# Editing a nanobody against a Marinomonas LysR-family regulator

This site asks a binder to cover hydrocarbon while accommodating the charges around it. The target, a LysR-family transcriptional regulator from Marinomonas, presents helices and strands where leucine, valine and isoleucine lie among acidic and basic side chains. Any polar group shut away from water there needs a new partner.

Target sequence, possibly a single domain: MLNTQHLMTYKALVETGSFTQTAKQLGLTQPAISQHIQKLEKELGESLLIRHGRRIELTPAGQVLLKHIDQLEVCYRDFMTSWERVAEHAH

Starting nanobody: EVQLVESGGGVVQPGGSLRLSCAASGFDIYFFRMSWVRQAPGKGPEWVSSISASSGRTLYADSVKGRFTISRDNSKNTLYLQMNSLRPEDTALYYCARDVIRIDDQPGSGDFDHSSQGTLVTVSS

Here is the predicted structure of the unmutated complex.
Amino acid sequence: MLNTQHLMTYKALVETGSFTQTAKQLGLTQPAISQHIQKLEKELGESLLIRHGRRIELTPAGQVLLKHIDQLEVCYRDFMTSWERVAEHAH
Amino acid sequence: EVQLVESGGGVVQPGGSLRLSCAASGFDIYFFRMSWVRQAPGKGPEWVSSISASSGRTLYADSVKGRFTISRDNSKNTLYLQMNSLRPEDTALYYCARDVIRIDDQPGSGDFDHSSQGTLVTVSS
Repeated sequence: MLNTQHLMTYKALVETGSFTQTAKQLGLTQPAISQHIQKLEKELGESLLIRHGRRIELTPAGQVLLKHIDQLEVCYRDFMTSWERVAEHAH
Repeated sequence: EVQLVESGGGVVQPGGSLRLSCAASGFDIYFFRMSWVRQAPGKGPEWVSSISASSGRTLYADSVKGRFTISRDNSKNTLYLQMNSLRPEDTALYYCARDVIRIDDQPGSGDFDHSSQGTLVTVSS
């Protein structure tokens, strides 16, 4: 089962475009960000990022993962909204 | 091949509006941070605005905040810049650029890997 914290770290890195900014945003170190990405890659069996000098690009697998993380977030938000209605009716 | 082709420049009076477009081909803009950059005559490049990959979060330079709006249409693979309340100091060559994820944040190391040729915006009476 993929770790949701690692998934959110990956998405944050892609969105900020910067290891430094992601570390600051998430309250993590740069090695922790790299470790989260490496754990995802090990579990999935695919590289998510390719390094070109000082720049990093998403692999095709990395693009697939990002799209599915976005779908998971939508699903989670929908659940939380529905759950609030349950809590309201329980009162 | 990665290409960025911009359009929408022209001459406008102070207080006027323009909308710039940047059509991308060879890649999906959803997966990249995209930026608008401008270069006024006799000056170096100035970052104007960016929109993030995925969620499409936006950032603006202080000089344009509240007047310019960056957006994208992922189905058309196109980036936009809506420029309102234009001022003479907004006169510049505007181009769009594709960002990459950076290992470091050194000045000058943030070069975009691809950029458009640019479209001239002139704000004058």

Every structure and outcome here is a computed prediction, and none is a measurement. Numbering runs sequentially along each chain, without an antibody scheme, and residues belong to the binder unless marked as the target's. Each round edits the current lead, and only edits that come out ahead are carried forward.

## 1. Leucine in place of Ile103

This CDR3 edit leaves predicted binding about the same. Like isoleucine, leucine rests against target Arg51, Arg54 and Ile56 and shares a backbone hydrogen bond with that Arg54. It also reaches target Phe19, while Asp105 loses its hydrogen bond to target Thr20, perhaps an even trade.

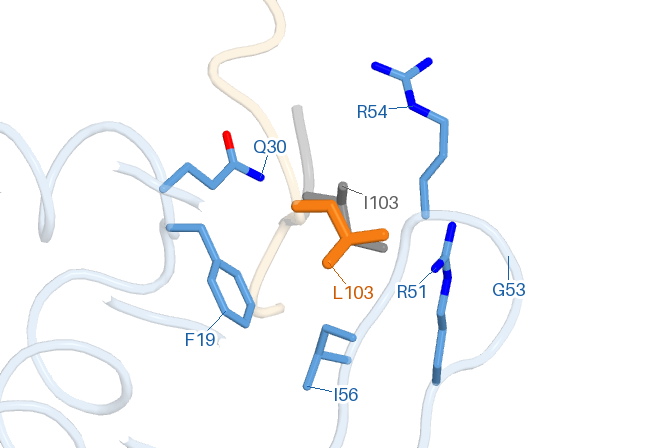
Leucine (orange) in place of Ile103 (gray), with target residues in blue, including Phe19, Arg51, Arg54 and Ile56. Only one of the repeated predictions is pictured each time, with dashes for its possible hydrogen bonds; the discussion ignores those that don't recur across predictions.

## 2. Tryptophan in place of Tyr30

The larger CDR1 ring is predicted to weaken binding. Tyrosine lies against target Lys67 and hydrogen-bonds to target Asp70. Tryptophan covers target Leu66, Lys67 and Asp70 without that bond, and Asp105 again releases target Thr20. The added surface apparently does not repay the lost polar contacts.

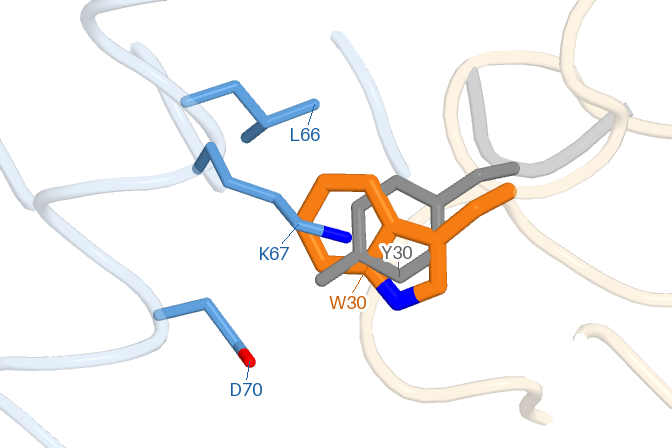
Tryptophan in place of Tyr30, beside target Leu66, Lys67 and Asp70.

## 3. Tryptophan in place of Ile101

This variant comes out behind in the prediction. Isoleucine, in CDR3, fits among target Leu13, Val14, Gly17 and Ile56. Tryptophan exchanges target Val14 for Leu49, and its neighbors suffer: Arg102 loses its backbone bond to target Gly17, Ile103 its packing against target Arg54, and Asp105 its bond to target Thr20. The bulky ring probably unseats the loop.

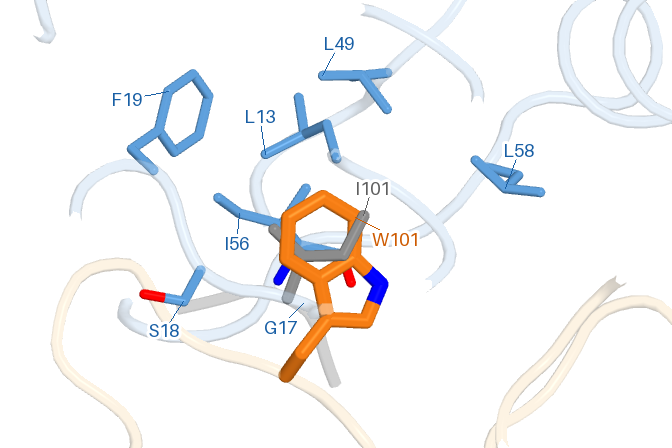
Tryptophan in place of Ile101, with target Leu13, Gly17, Leu49 and Ile56.

## 4. Threonine in place of Arg57

The prediction is essentially unchanged. This CDR2 arginine only grazes target Glu15, and threonine makes no lasting contact, so the charge seems to contribute little. Elsewhere, Ile103 picks up target Phe19.

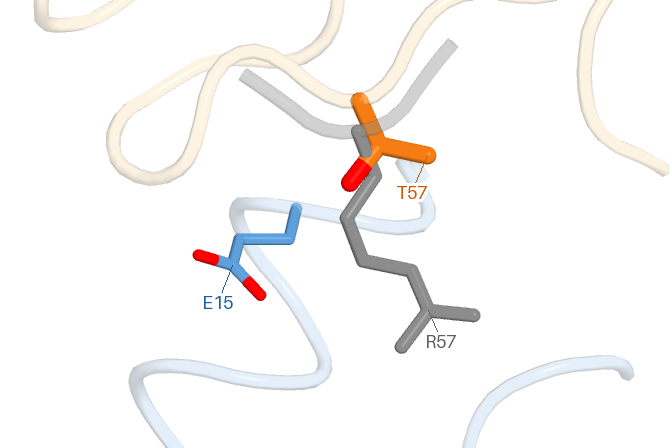
Threonine in place of Arg57, with target Glu15.

## 5. Proline in place of Ala53

Proline comes out level with the current lead. It settles against target Val14 and Glu15, which the CDR2 alanine only brushes, and Arg98 gains a salt bridge to target Glu57. These additions bring no evident benefit.

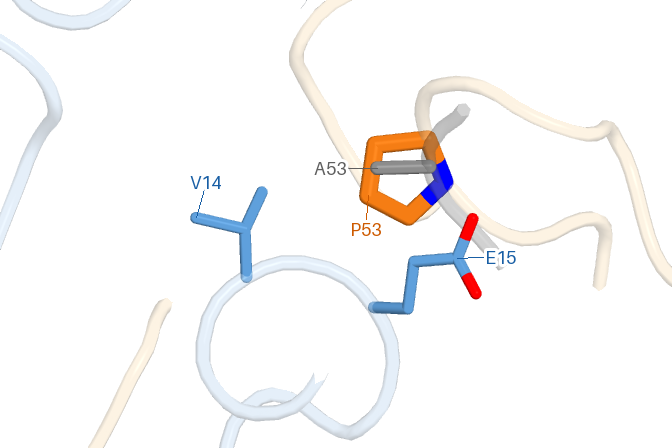
Proline in place of Ala53, beside target Val14 and Glu15.

## 6. Leucine in place of Val100

This CDR3 edit is predicted to strengthen binding and enters the current lead. Valine touches only target Arg55, whereas the longer leucine also reaches target Glu57 along the same strand. Asp113 no longer sits near that like-charged glutamate. Broader packing and less repulsion plausibly outweigh the loss of Asp105's bond to target Thr20.

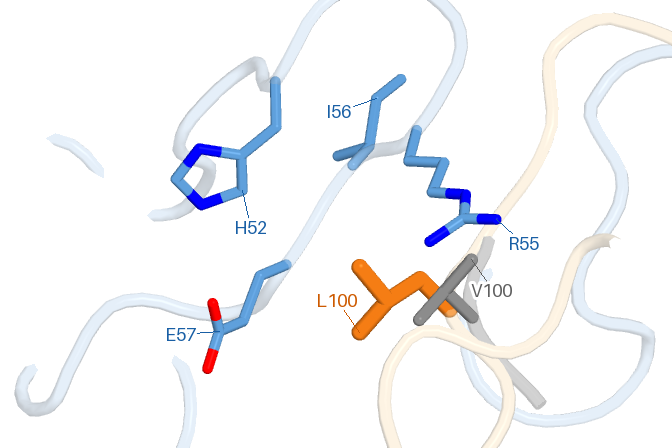
Leucine in place of Val100, with target His52, Arg55, Ile56 and Glu57.

## 7. Glycine in place of Ser55

Glycine falls far behind in the prediction. The CDR2 serine bonds to target Glu15 through both backbone and side chain, while glycine holds no stable contact. Ser54 also loses its packing and its bond to target Asp70. New bonds from Ser52 to target Glu15 and Asp104 to target Thr20 do not compensate, suggesting that Ser55 helps position the loop.

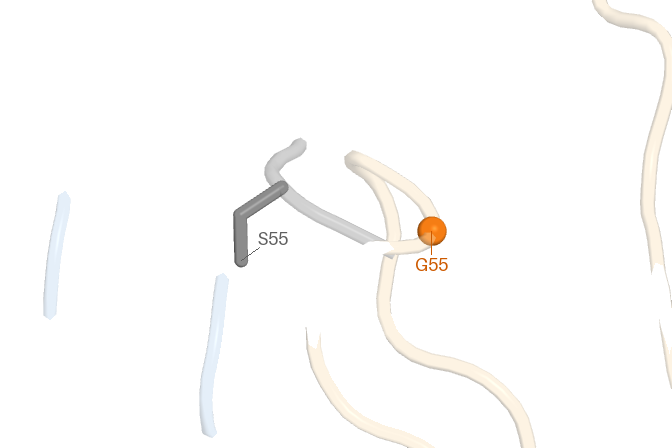
Glycine in place of Ser55, with the old binder laid onto the new pose.

## 8. Tyrosine in place of Phe32

Tyrosine comes out ahead in the prediction and is kept. The CDR1 ring already lies against target Glu57, and the edit preserves that packing while adding a hydrogen bond. The likely benefit is a hydroxyl donor placed beside a carboxylate without disturbing other contacts.

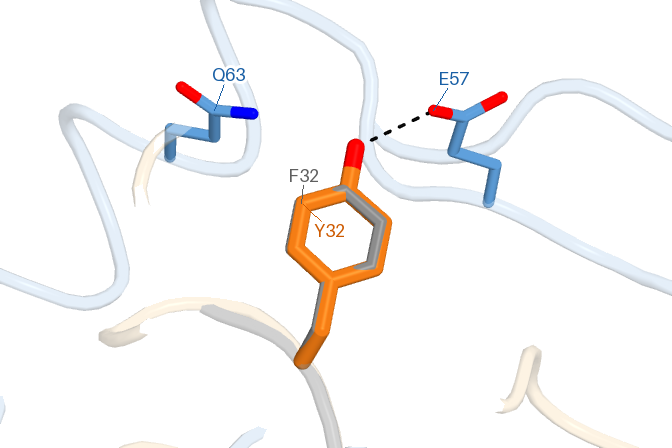
Tyrosine in place of Phe32, with target Glu57 and Gln63.

## 9. Tyrosine in place of Ser54

Here predicted binding weakens. The small CDR2 serine hydrogen-bonds to target Lys11, Glu15 and Asp70. Tyrosine lies across these residues but bonds only to the aspartate. Tyr30 loses its own bond to target Asp70, Ser55 its backbone bond to target Glu15, and Ile101 its contact with target Val14. The ring appears to crowd a polar network.

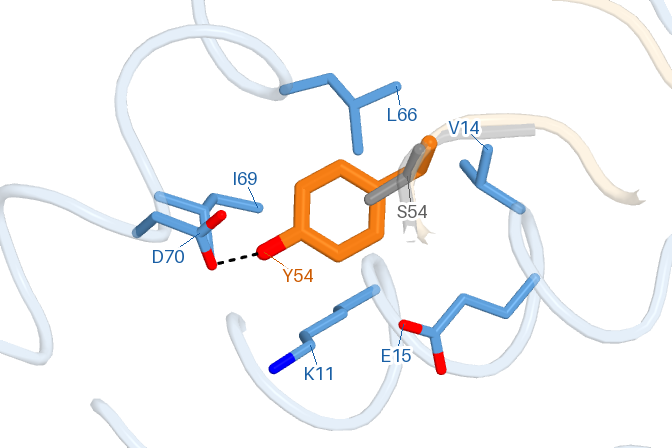
Tyrosine in place of Ser54, among target Lys11, Glu15, Leu66 and Asp70.

## 10. Arginine in place of Phe31

Arginine is predicted to weaken binding greatly. The CDR1 phenylalanine nestles among target Leu58, Gln63, Leu66 and Lys67. The variant cannot be placed reliably, so its contacts are unknown, but a flexible cation probably suits this leucine-lined patch poorly.

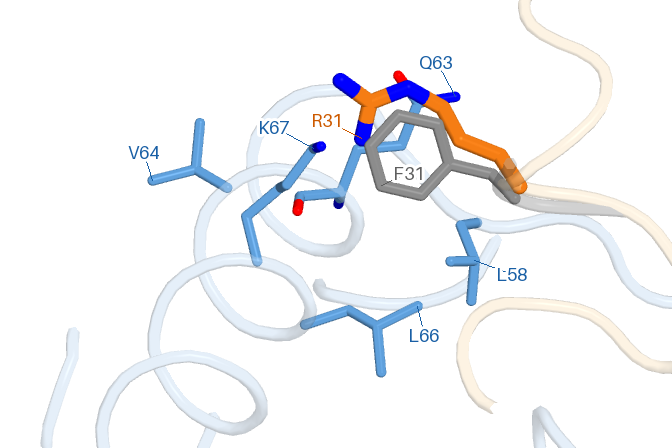
Arginine in place of Phe31, laid onto the earlier design's pose beside target Leu58, Gln63, Leu66 and Lys67.

## 11. Histidine in place of Phe31

Histidine also comes out far behind in the prediction, again with an uncertain pose. It is aromatic, but smaller and more polar than phenylalanine. Both replacements suggest that the patch around target Leu58 and Leu66 needs hydrophobic cover.

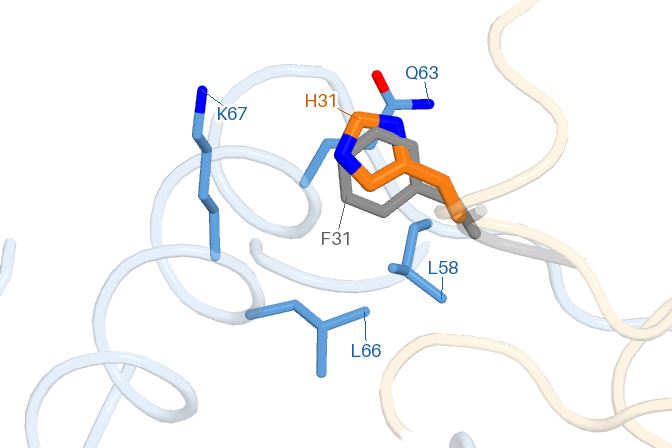
Histidine in place of Phe31, with target Leu58, Gln63, Leu66 and Lys67.

## 12. Tyrosine in place of Phe112

Predicted binding holds steady. Phenylalanine, late in CDR3, has no persistent target contact, and tyrosine merely skims target Arg55. Unlike the hydroxyl at position 32, this one finds no bonding partner on the target.

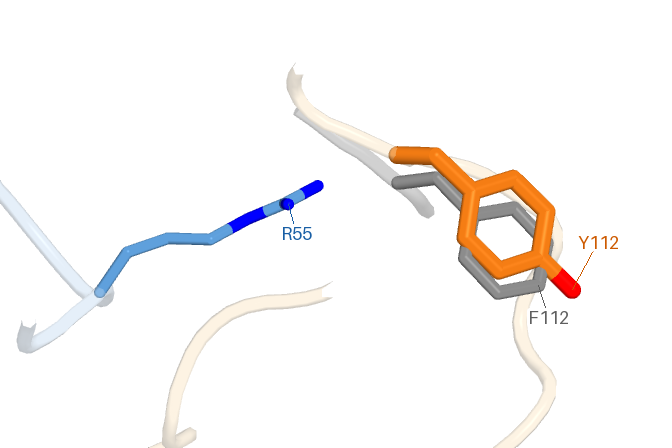
Tyrosine in place of Phe112, with target Arg55.

## 13. Isoleucine in place of Arg33, glutamate in place of Asp111

Together these edits are predicted to strengthen binding, and both join the current lead. In CDR1, arginine's faint contact with target Thr16 gives way to equally light contacts from target Val14 through Gly17. In CDR3, glutamate keeps aspartate's backbone bond to target Arg55 but lacks its salt bridge, and Pro107 now meets target Gly17. The contacts do not clearly explain the gain, and neither edit can be credited alone.

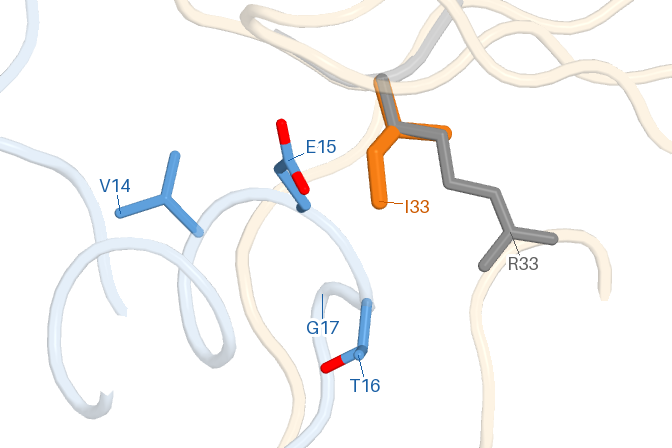
Isoleucine in place of Arg33, with target Val14, Glu15, Thr16 and Gly17.

## 14. Glutamate in place of Ile103, tyrosine in place of Glu111

The pair comes out behind in the prediction. Glu103 touches target Phe19 and forms a salt bridge with target Arg51, but gives up isoleucine's backbone bonds to target Thr20 and packing against target Arg54 and Ile56. Tyr111 leans on target Arg55 without the backbone bond. Tyr32 and Leu100 lose packing against target Glu57, as does Arg102 against target Arg55. Either edit could be loosening the fit along this strand.

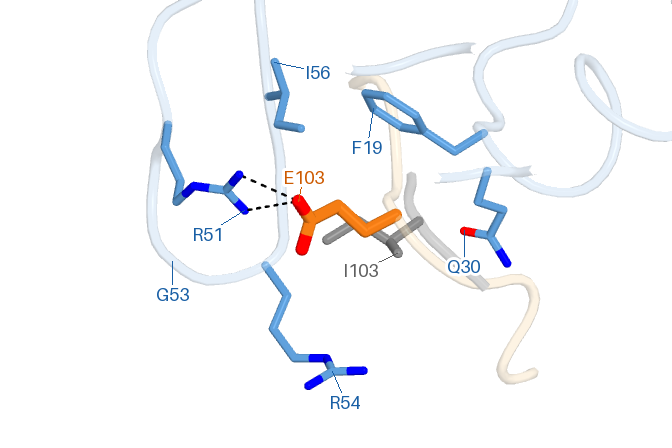
Glutamate in place of Ile103, with target Phe19, Arg51, Arg54 and Ile56.

## 15. Tyrosine in place of Arg57, asparagine in place of Asp104

This combination roughly ties with the current lead in the prediction. Tyrosine drops arginine's marginal contact with target Glu15, while asparagine retains aspartate's hydrogen bond to target Gln30. A neutral amide seems adequate for that bond.

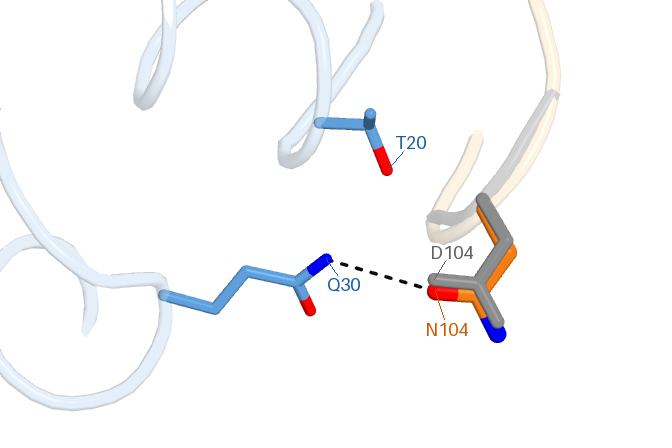
Asparagine in place of Asp104, with target Thr20 and Gln30.

## 16. Glycine in place of Ser55, leucine in place of Ile103

These edits are predicted to weaken binding sharply. Glycine again loses the bonds to target Glu15, and Ser54 its packing and its bond to target Asp70, although Ser52 and Ser54 form new bonds to the glutamate. Leucine trades target Arg54 for Phe19 and Arg51 and keeps only part of the backbone bonding to target Thr20. Rounds 1 and 7, on earlier leads, point to glycine as the likelier cause.

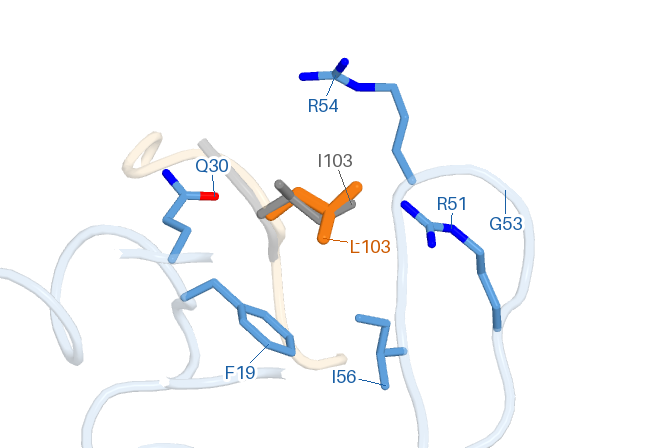
Leucine in place of Ile103, with target Phe19, Arg51, Arg54 and Ile56.

## 17. Valine in place of Glu111

Valine comes out behind in the prediction. The backbone bond to target Arg55 survives, and Arg102 no longer sits close to that like charge. However, Ile103 switches its backbone bonding from target Thr20 to target Arg54. The cost may therefore lie in a rearranged CDR3, since the local contact does not explain it.

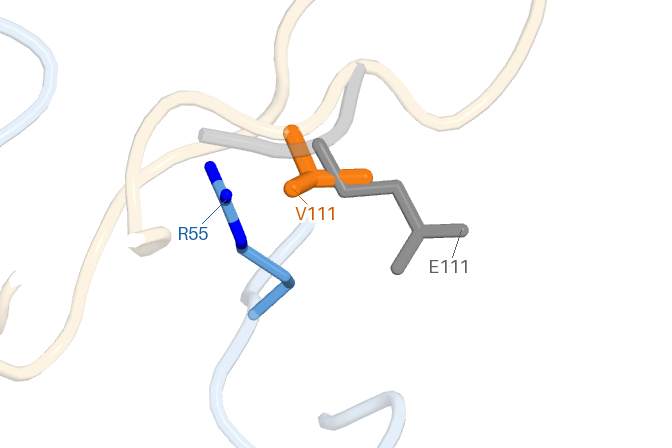
Valine in place of Glu111, beside target Arg55.

## The resulting design

The best design carries tyrosine in place of Phe32, isoleucine in place of Arg33, leucine in place of Val100 and glutamate in place of Asp111. It comes out far ahead of the starting nanobody in the prediction, with a confidently modelled interface.

Final sequence: EVQLVESGGGVVQPGGSLRLSCAASGFDIYFYIMSWVRQAPGKGPEWVSSISASSGRTLYADSVKGRFTISRDNSKNTLYLQMNSLRPEDTALYYCARDLIRIDDQPGSGEFDHSSQGTLVTVSS

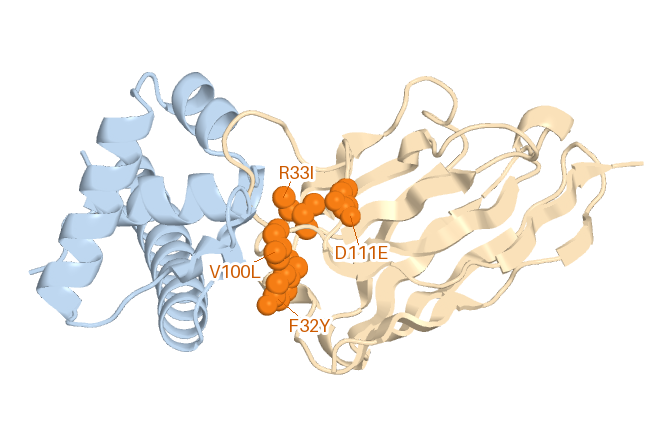
The whole final complex, with the target pale blue, the binder pale orange and the edited side chains as orange spheres.

## What this target wants

In CDR1, the predictions favor a hydrophobic ring at position 31 against the target helix bearing Leu66, flanked by tyrosines at 30 and 32 that bond to target Asp70 and Glu57. In CDR2, they favor small serines at 54 and 55 around target Glu15.

In CDR3, they favor aliphatic side chains: leucine at 100 across target Arg55 and Glu57, isoleucine at 101 in the hydrophobic patch, and isoleucine at 103, where leucine is tolerated in the starting design. Backbone bonds from positions 101 to 103 tie this loop to target Ile56, Gly17, Phe19 and Thr20. Ile33 and Glu111 are supported as a pair, while positions 53, 57, 104 and 112 seem indifferent to the replacements tried.

The predictions disfavor tryptophan at 30 or 101, tyrosine at 54, glycine at 55, polar replacements at 31 and valine at 111. Added contact tends to help when it leaves the neighboring backbone bonds and the polar network around target Glu15 and Asp70 largely intact.